A binder for this site on the very-short-patch-repair endonuclease from Thermoactinomycetaceae faced a mixed chemical problem. Leucines and aromatic rings shared the surface with arginines and acidic side chains, so covering the oily patches meant working among charges that are costly to take out of water.

The target sequence was: MKRNNESWLVQQFRKWLNKQDRETKHNVVSKIRIGKQIIRWIKLPSLALRFIQEQIKRGYFPLLDKNMFKTESPLERAMYYDLRRVYRKEEIIPQYPIEDFWADFALPQYMLMIELDGVTYHQDKRRDQIRDAIIRKHGWTVMRFPTWLIEKKPGEAIRRVVKFTQRASESQSLDQTERKPNEAL

The starting design, a 65-residue minibinder, was: MSEFDRDREENAERFARFLVEVLRLDDGGPDSPAARIARLFMPIWLRHQPTAREPVRRALRRLLS

Predicted complex (target, then binder):
């Protein structure tokens, strides 16, 4: 059973209150209750506003990001949240059109498309192979993540994306360095 | 472990602490100001950060224990 850690002064006030007649006790309790309600009505809005301001300052309040409204499912919103920790919103294109379908996300700087496998794994394997061929024909790499990974281990999904984009950036840098010195000679 | 997991846990901690502060101001039932604020903020916040649900639950268990 939890014990209230009331101060000695509060205990003395309660003892005094219990000695008073019924009318006096009622009036005092009623005024205390009204005072508590007034404090709640002042403090609660200020707590909410402070929290909202902190979320906006940290980029966690997604209603100010138009890309968040382009996401259609909770899993897409979760993935977008993680991508925004690493990439600017201009680097991320949700619902990227390619021929007859839309990729869930594209990072054009890295030629990377990200697909979240939906609630079913009954996708036609041949249709997926056709989609992958179309994607590769246009020069893109596709990363597919199962729904359980996004739900259970979201840090792992974004870690794989970051690893790919870092490797792509390093290969581009190394290729430019090796080619340019040789050609100058 | 990763920077992304730390950031997610840190933000979940901020949300959990906000909820605890709201609940400390209120000892009422489902019609209390605290309950109304929680019902307003929880769905909005979780709709846009659905993977934060488990970290928030962990933080709340720790803060309320």
């Amino acid at each position: 059973m939890k014990r209230n850690n009331e101060s000695w002064l509060v205990q003395q006030f309660r003892k005094w209150l219990n000695k008073q007649d019924r009318e006096t006790k009622h009036n005092v309790v009623s005024k205390i209750r009204i005072g508590k309600q007034i404090i709640r009505w002042i403090k609660l809005p200020s707590l909410a506003l402070r929290f909202i301001q902190e979320q906006i300052k940290r980029g966690y309040f997604p209603l100010l990001d138009k890309n968040m409204f382009k996401t259609e499912s909770p899993l897409e919103r979760a993935m977008y949240y993680d991508l925004r920790r690493v990439y600017r919103k201009e680097e991320i294109i949700p619902q990227y059109p390619i021929e007859d379908f839309w990729a869930d996300f594209a990072l054009p700087q890295y030629m990377l498309m990200i697909e979240l496998d939906g609630v079913t794994y009954h996708q036609d394997k041949r249709r997926d192979q056709i989609r992958d061929a179309i994607i590769r024909k246009h020069g893109w790499t596709v990363m597919r993540f199962p729904t359980w990974l996004i739900e259970k281990k979201p840090g792992e999904a974004i870690r794989r994306v970051v690893k790919f984009t870092q490797r792509a950036s390093e290969s581009q840098s190394l290729d430019q360095t090796e080619r340019k010195p040789n050609e100058a000679l | 472990m990763s920077e992304f997991d730390r950031d997610r846990e840190e933000n979940a901690e901020r949300f959990a602490r906000f909820l605890v502060e709201v609940l400390r101001l209120d000892d009422g039932g489902p019609d209390s100001p605290a309950a109304r604020i929680a019902r307003l903020f929880m769905p909005i916040w979780l709709r846009h950060q659905p993977t934060a649900r488990e970290p928030v639950r962990r933080a709340l268990r720790r803060l309320l224990s």

Every structure and binding outcome here was predicted by computer, and none was measured.

At the outset, the binder's first helix lay along the target's Leu44, Leu47 and Phe51, while the end of its second helix and the following loop reached the target's Pro62, Arg77 and Tyr81. In each step, a script made changes to the parent sequence, meaning the best design up to that point.

The first step combined D5N, F18K and L25V in the first helix, and the predicted interaction was greatly weakened. The binder's Phe18 had rested against the target's Leu47, Ala48 and Phe51, and its Leu25 against the target's Lys43 and Leu44, while its Asp5 only grazed the surface. The variant could not be placed reliably. A lysine in an oily patch was a plausible cause, though the changes were not separated.

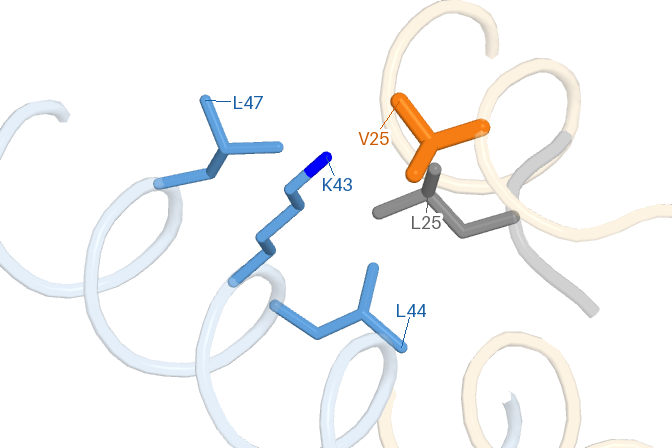
The L25V change, with the old side chain in gray, the new one in orange, and the target's Lys43, Leu44 and Leu47 in blue. The close-ups each come from a single predicted structure, whose polar contacts are dashed; a bond that most other predictions lack is treated as absent in the text.

A variant with E21Y and D27E was built from the same parent sequence, and it was predicted to be much the weaker binder. The binder's Glu21 had touched the target's Leu47, and its loop residue Asp27 had formed a salt bridge with the target's Arg40. No trustworthy complex emerged to show whether the new ring or the longer acid was responsible.

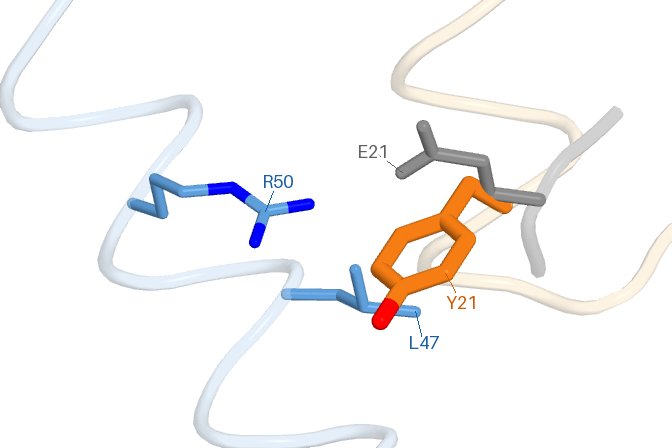
E21Y near the target's Leu47 and Arg50, with the variant laid onto the earlier design's pose.

With R47H and H48F, at the end of the second helix, the design was expected to bind more tightly than the parent sequence. The binder's Arg47 had put a positive charge beside the target's Arg77. Histidine kept the backbone hydrogen bond to that arginine and added packing and side-chain hydrogen bonding. Next door, phenylalanine retained the contacts with the target's Pro62, Leu63 and Met68 and also reached Phe69. Less repulsion and fuller hydrophobic packing may each have helped, and both changes were carried forward.

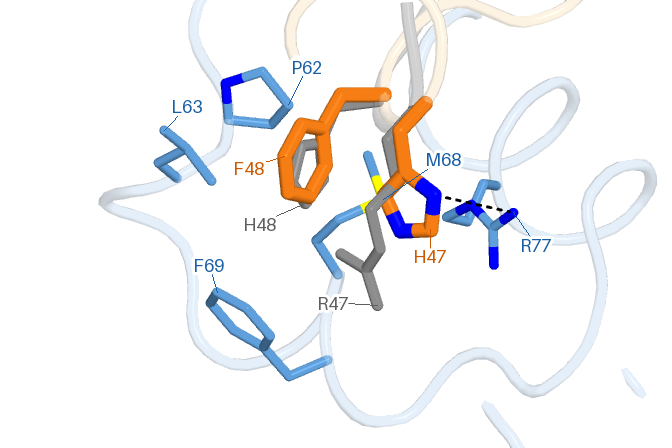
H48F and R47H with the target's Pro62, Leu63, Met68, Phe69 and Arg77.

In the Q49Y variant, the modelled interaction was strengthened. Glutamine in this binder loop had hydrogen-bonded to the backbone of the target's Tyr60 and leaned on Tyr81. Tyrosine gave up that bond but stayed against the target's Tyr81, suggesting that a broad ring suited these aromatic surroundings better. The change was kept.

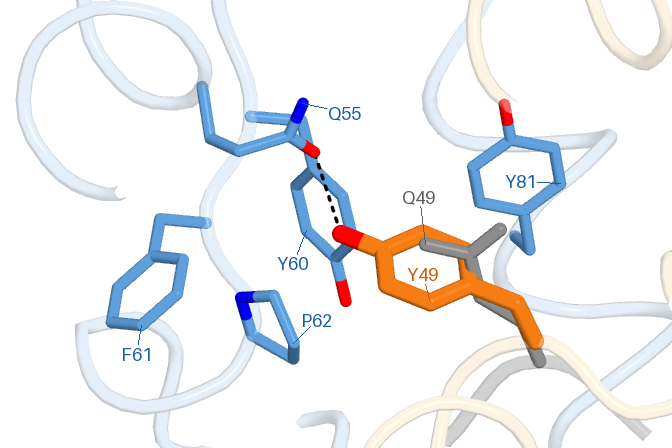
Q49Y among the target's Gln55, Tyr60, Phe61, Pro62 and Tyr81.

The next step added S2T, F18L and W45Y, and the result was computed to be the stronger binder. The binder's Thr2 settled against the target's Gly155, which serine had only brushed. Its Leu18 held the target's Leu47 and Phe51 but let go of Ala48, and its Tyr45 met the target's Phe51 as tryptophan had. These modest differences did not single out a cause. All three changes entered the parent sequence.

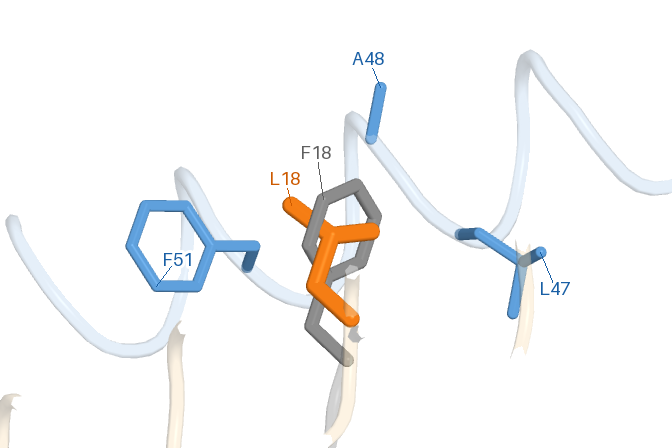
F18L beside the target's Leu47, Ala48 and Phe51.

The D5T variant was expected to bind less tightly than the parent sequence. Near the start of the binder's first helix, Asp5 had by now formed a hydrogen bond to the backbone of the target's Gly155, whereas threonine bonded to that of Pro154. The binder's Thr2 and Thr51 both lost their packing in this area, so the switch may have nudged the helix out of place.

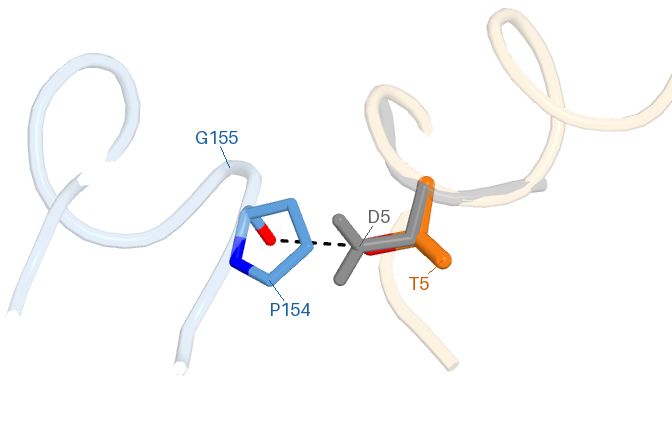
D5T beside the target's Pro154 and Gly155.

When Y45H, F48N and Y49R were made together, the predicted interaction was sharply weakened. The original rings had covered the target's Phe51, the patch around Pro62 and Met68, and Tyr81, with the binder's Tyr49 now also hydrogen-bonding to the target's Gln55. The variant had no dependable pose. Smaller polar or charged groups probably made poor substitutes on so much nonpolar surface.

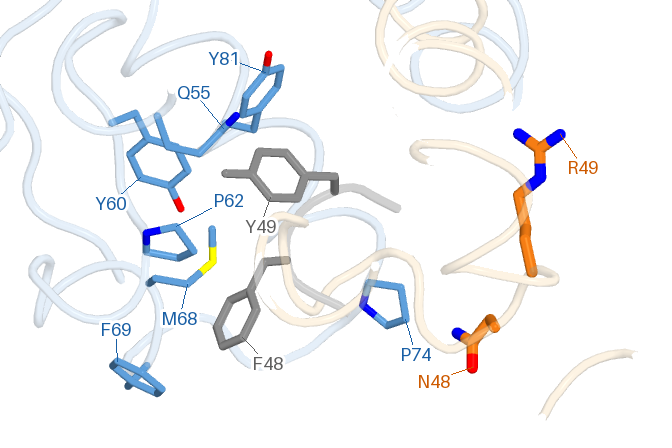
F48N and Y49R laid onto the earlier design's pose, with the target's Gln55, Tyr60, Pro62, Met68, Phe69, Pro74 and Tyr81.

Introducing L25T and A34F gave a far weaker predicted binder. At the end of the binder's first helix, Leu25 had lain against the target's Trp41 and Leu44, with backbone hydrogen bonds to Gln37 and Arg40. Threonine touched the target's Lys43 and Leu44 and lost those bonds. In the second helix, the binder's new Phe34 spread over the target's Arg40, Trp41 and Leu44, while its Ile37 lost contact with that tryptophan. The pair seemed to have disturbed the fit around the target's Trp41, despite new contacts elsewhere.

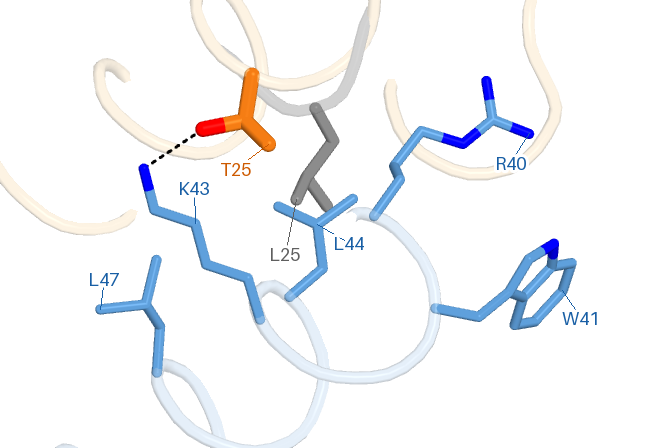
L25T with the target's Arg40, Trp41, Lys43, Leu44 and Leu47.

The variant carrying L18H and P50K was expected to bind much less tightly than the parent sequence. The binder's Leu18 had sat on the target's Leu47 and Phe51, and its Pro50 had nestled against the target's Pro74, Arg77 and Ala78. No reliable arrangement was found. A polar ring on an oily patch, a looser loop and a positive charge near arginine were all possible costs.

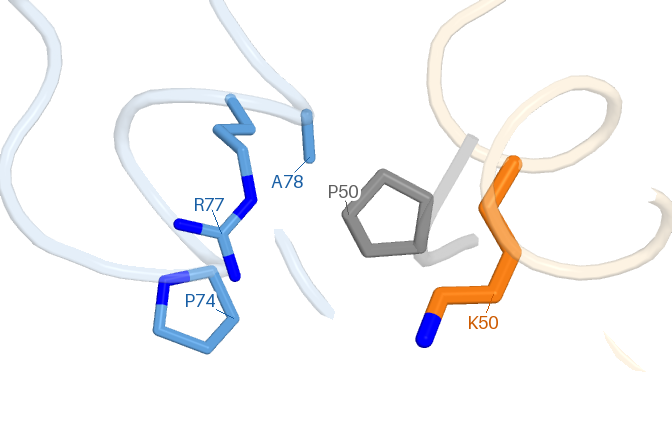
P50K laid onto the earlier design's pose, beside the target's Pro74, Arg77 and Ala78.

With D5L and P50A, the computed interaction was greatly weakened. Leucine could not reproduce aspartate's side-chain hydrogen bond to the target's Gly155, and alanine offered less surface and rigidity than proline beside the target's Pro74. Either loss could have mattered, but there was no convincing complex to inspect.

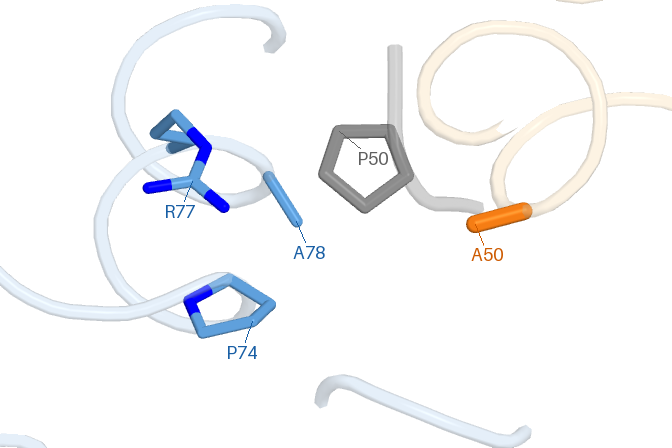
P50A laid onto the earlier design's pose, with the target's Pro74, Arg77 and Ala78.

Another step combined T2S, L18F and Y49P, producing much the weaker binder in the prediction. The first two changes restored starting residues, and phenylalanine regained the target's Ala48. Proline at binder position 49 still touched the target's Tyr81 but lost tyrosine's contacts with Gln55, Tyr60 and Pro62. That made it a natural suspect, although the reversions may have contributed.

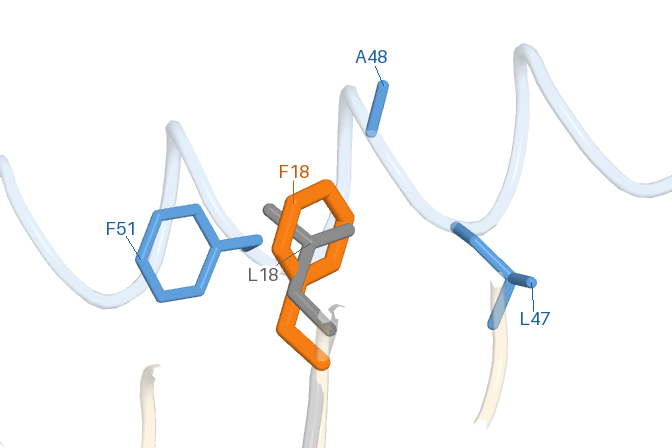
L18F against the target's Leu47, Ala48 and Phe51.

The A52H variant was expected to bind more tightly than the parent sequence. Alanine in the binder's third helix had made no lasting contact, whereas histidine reached the target's Tyr81. The binder's Asp7 also gained a backbone hydrogen bond, and its Glu10 a salt bridge, to the target's Arg58, though its Tyr49 left the target's Tyr60. The added ring plausibly filled unused space, and the change was carried forward.

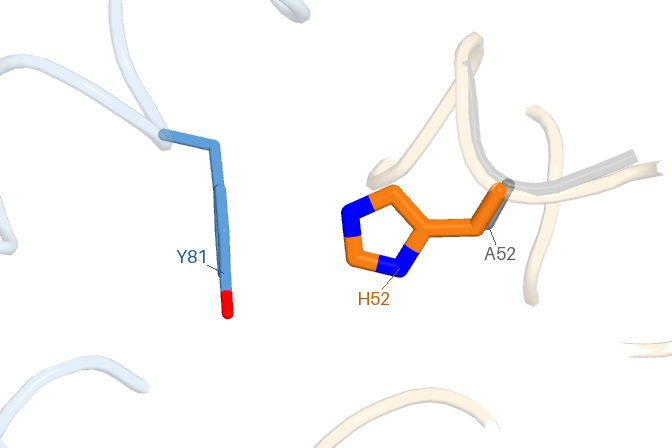
A52H beside the target's Tyr81.

In the H47W variant, the modelled interaction was weakened. Tryptophan kept the packing and backbone hydrogen bond with the target's Arg77 and reached Phe69, but lost histidine's side-chain hydrogen bond. Farther away, the binder's Asp7 lost its backbone bond to the target's Arg58, hinting that the bulky ring had shifted the fit.

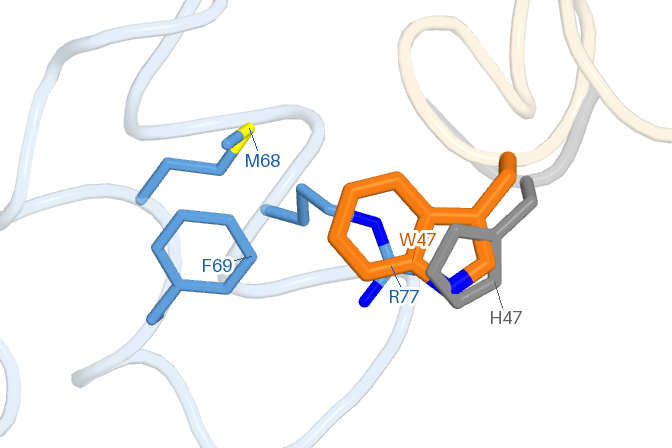
H47W with the target's Met68, Phe69 and Arg77.

A variant with F4L, N11A and A34V was built next, and it was predicted to be by far the weaker binder. The binder's Phe4 had lain on the target's Val86, Ile158 and Arg159, while leucine met Arg85 and Ile158. Alanine at binder position 11 lost asparagine's hydrogen bonds to the target's Gln55 and Arg58, and valine at position 34 touched the target's Arg40 in place of Trp41. With separate regions affected at once, the cost could not be divided among them.

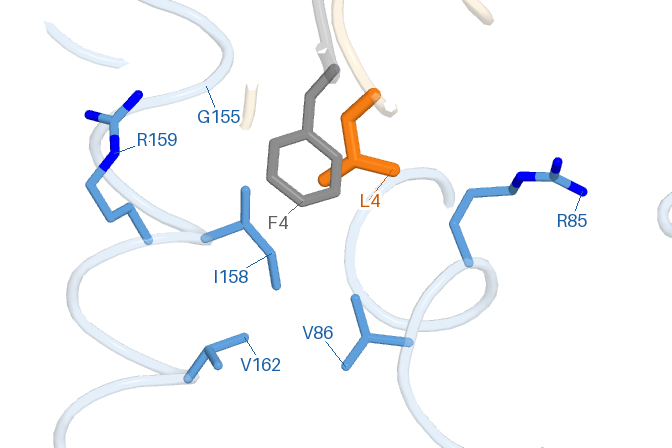
F4L among the target's Arg85, Val86, Gly155, Ile158, Arg159 and Val162.

With R14D and D26T, the design was expected to bind far less tightly than the parent sequence. The binder's Arg14 had sat near the like charge of the target's Arg58. Aspartate formed a salt bridge there but also lay close to the target's Glu54, apparently trading one repulsion for another. In the binder's loop, Thr26 lost aspartate's contact with the target's Trp41, and the binder's N-terminal end also came away from the target's Gly155.

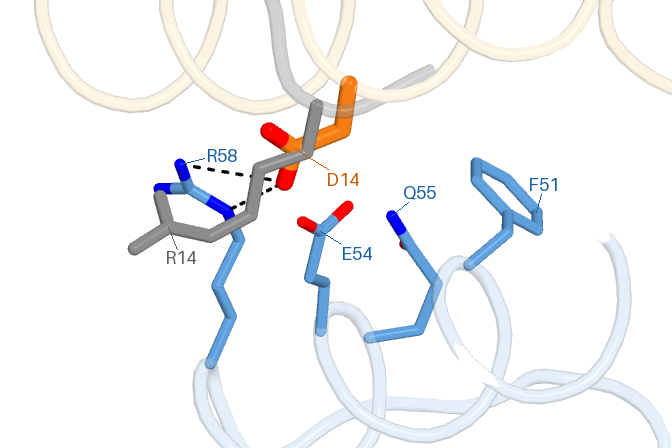
R14D with the target's Phe51, Glu54, Gln55 and Arg58.

In the H47F variant, the predicted interaction was essentially preserved. Phenylalanine kept the packing and backbone hydrogen bond with the target's Arg77 but lacked histidine's side-chain bond. That bond therefore seemed dispensable, making size a likelier explanation for the tryptophan result. The parent sequence retained histidine.

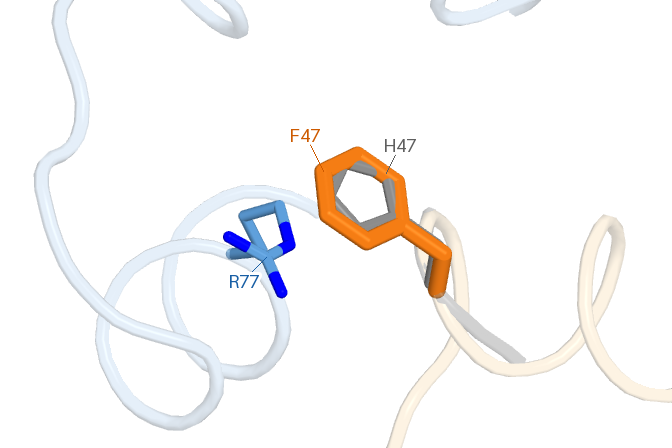
H47F beside the target's Arg77.

The E21L variant, changed in the first helix, was computed to be much the weaker binder. Leucine touched the target's Leu47 just as glutamate had. Contacts shifted elsewhere, with some gained and others lost, including the salt bridge from the binder's Asp7 to the target's Arg85. The local contacts did not explain so large a drop.

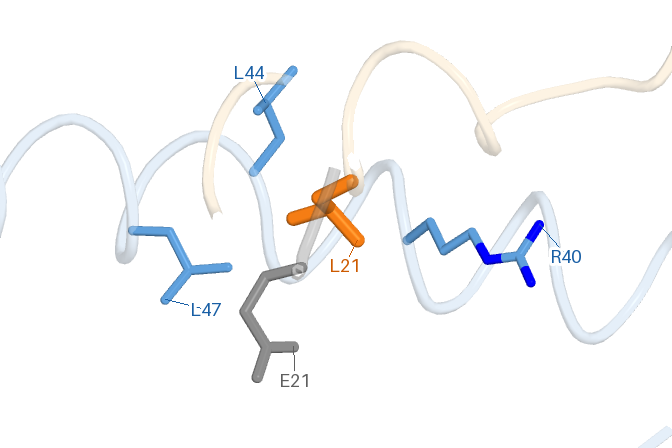
E21L with the target's Arg40, Leu44 and Leu47.

The best design overall carried S2T, F18L, W45Y, R47H, H48F, Q49Y and A52H. It had a confidently modelled interface and was predicted to bind far better than the starting design.

Its sequence was: MTEFDRDREENAERFARLLVEVLRLDDGGPDSPAARIARLFMPIYLHFYPTHREPVRRALRRLLS

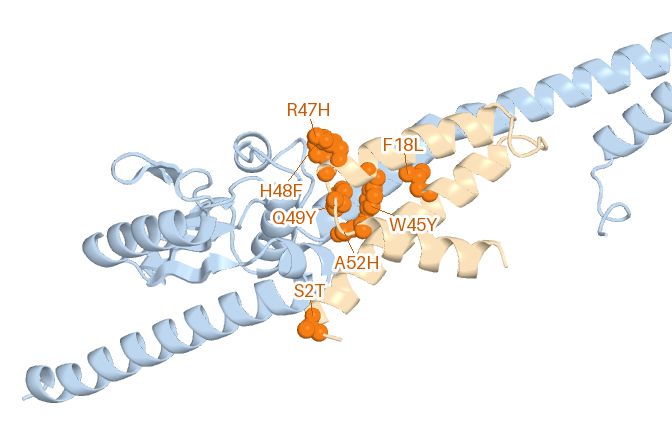
The whole final complex, with the target in pale blue, the binder in pale orange, and the side chains that differ from the start as orange spheres.

Taken together, the predictions favored a cluster of rings between the binder's second and third helices: Phe48 on the target's Pro62, Leu63 and Met68, and the binder's Tyr49 and His52 on the target's Tyr81. The latter two had the clearest support, since each was introduced alone. At binder position 47, facing the target's Arg77, histidine and phenylalanine served about equally and tryptophan less well.

Along the binder's first helix, they favored hydrophobic side chains at Phe4, Leu18 and Leu25, with hydrogen-bonding partners at Asp5 and Asn11 and glutamate over leucine at position 21. Elsewhere on the binder they favored keeping the small Ala34 and the rigid Pro50. Of these preferences, only those at positions 5 and 21 rested on single changes. The combined steps argued against putting charged or small polar groups on the target's oily patches, and against reversing a binder charge where the target presented an acid and a base side by side.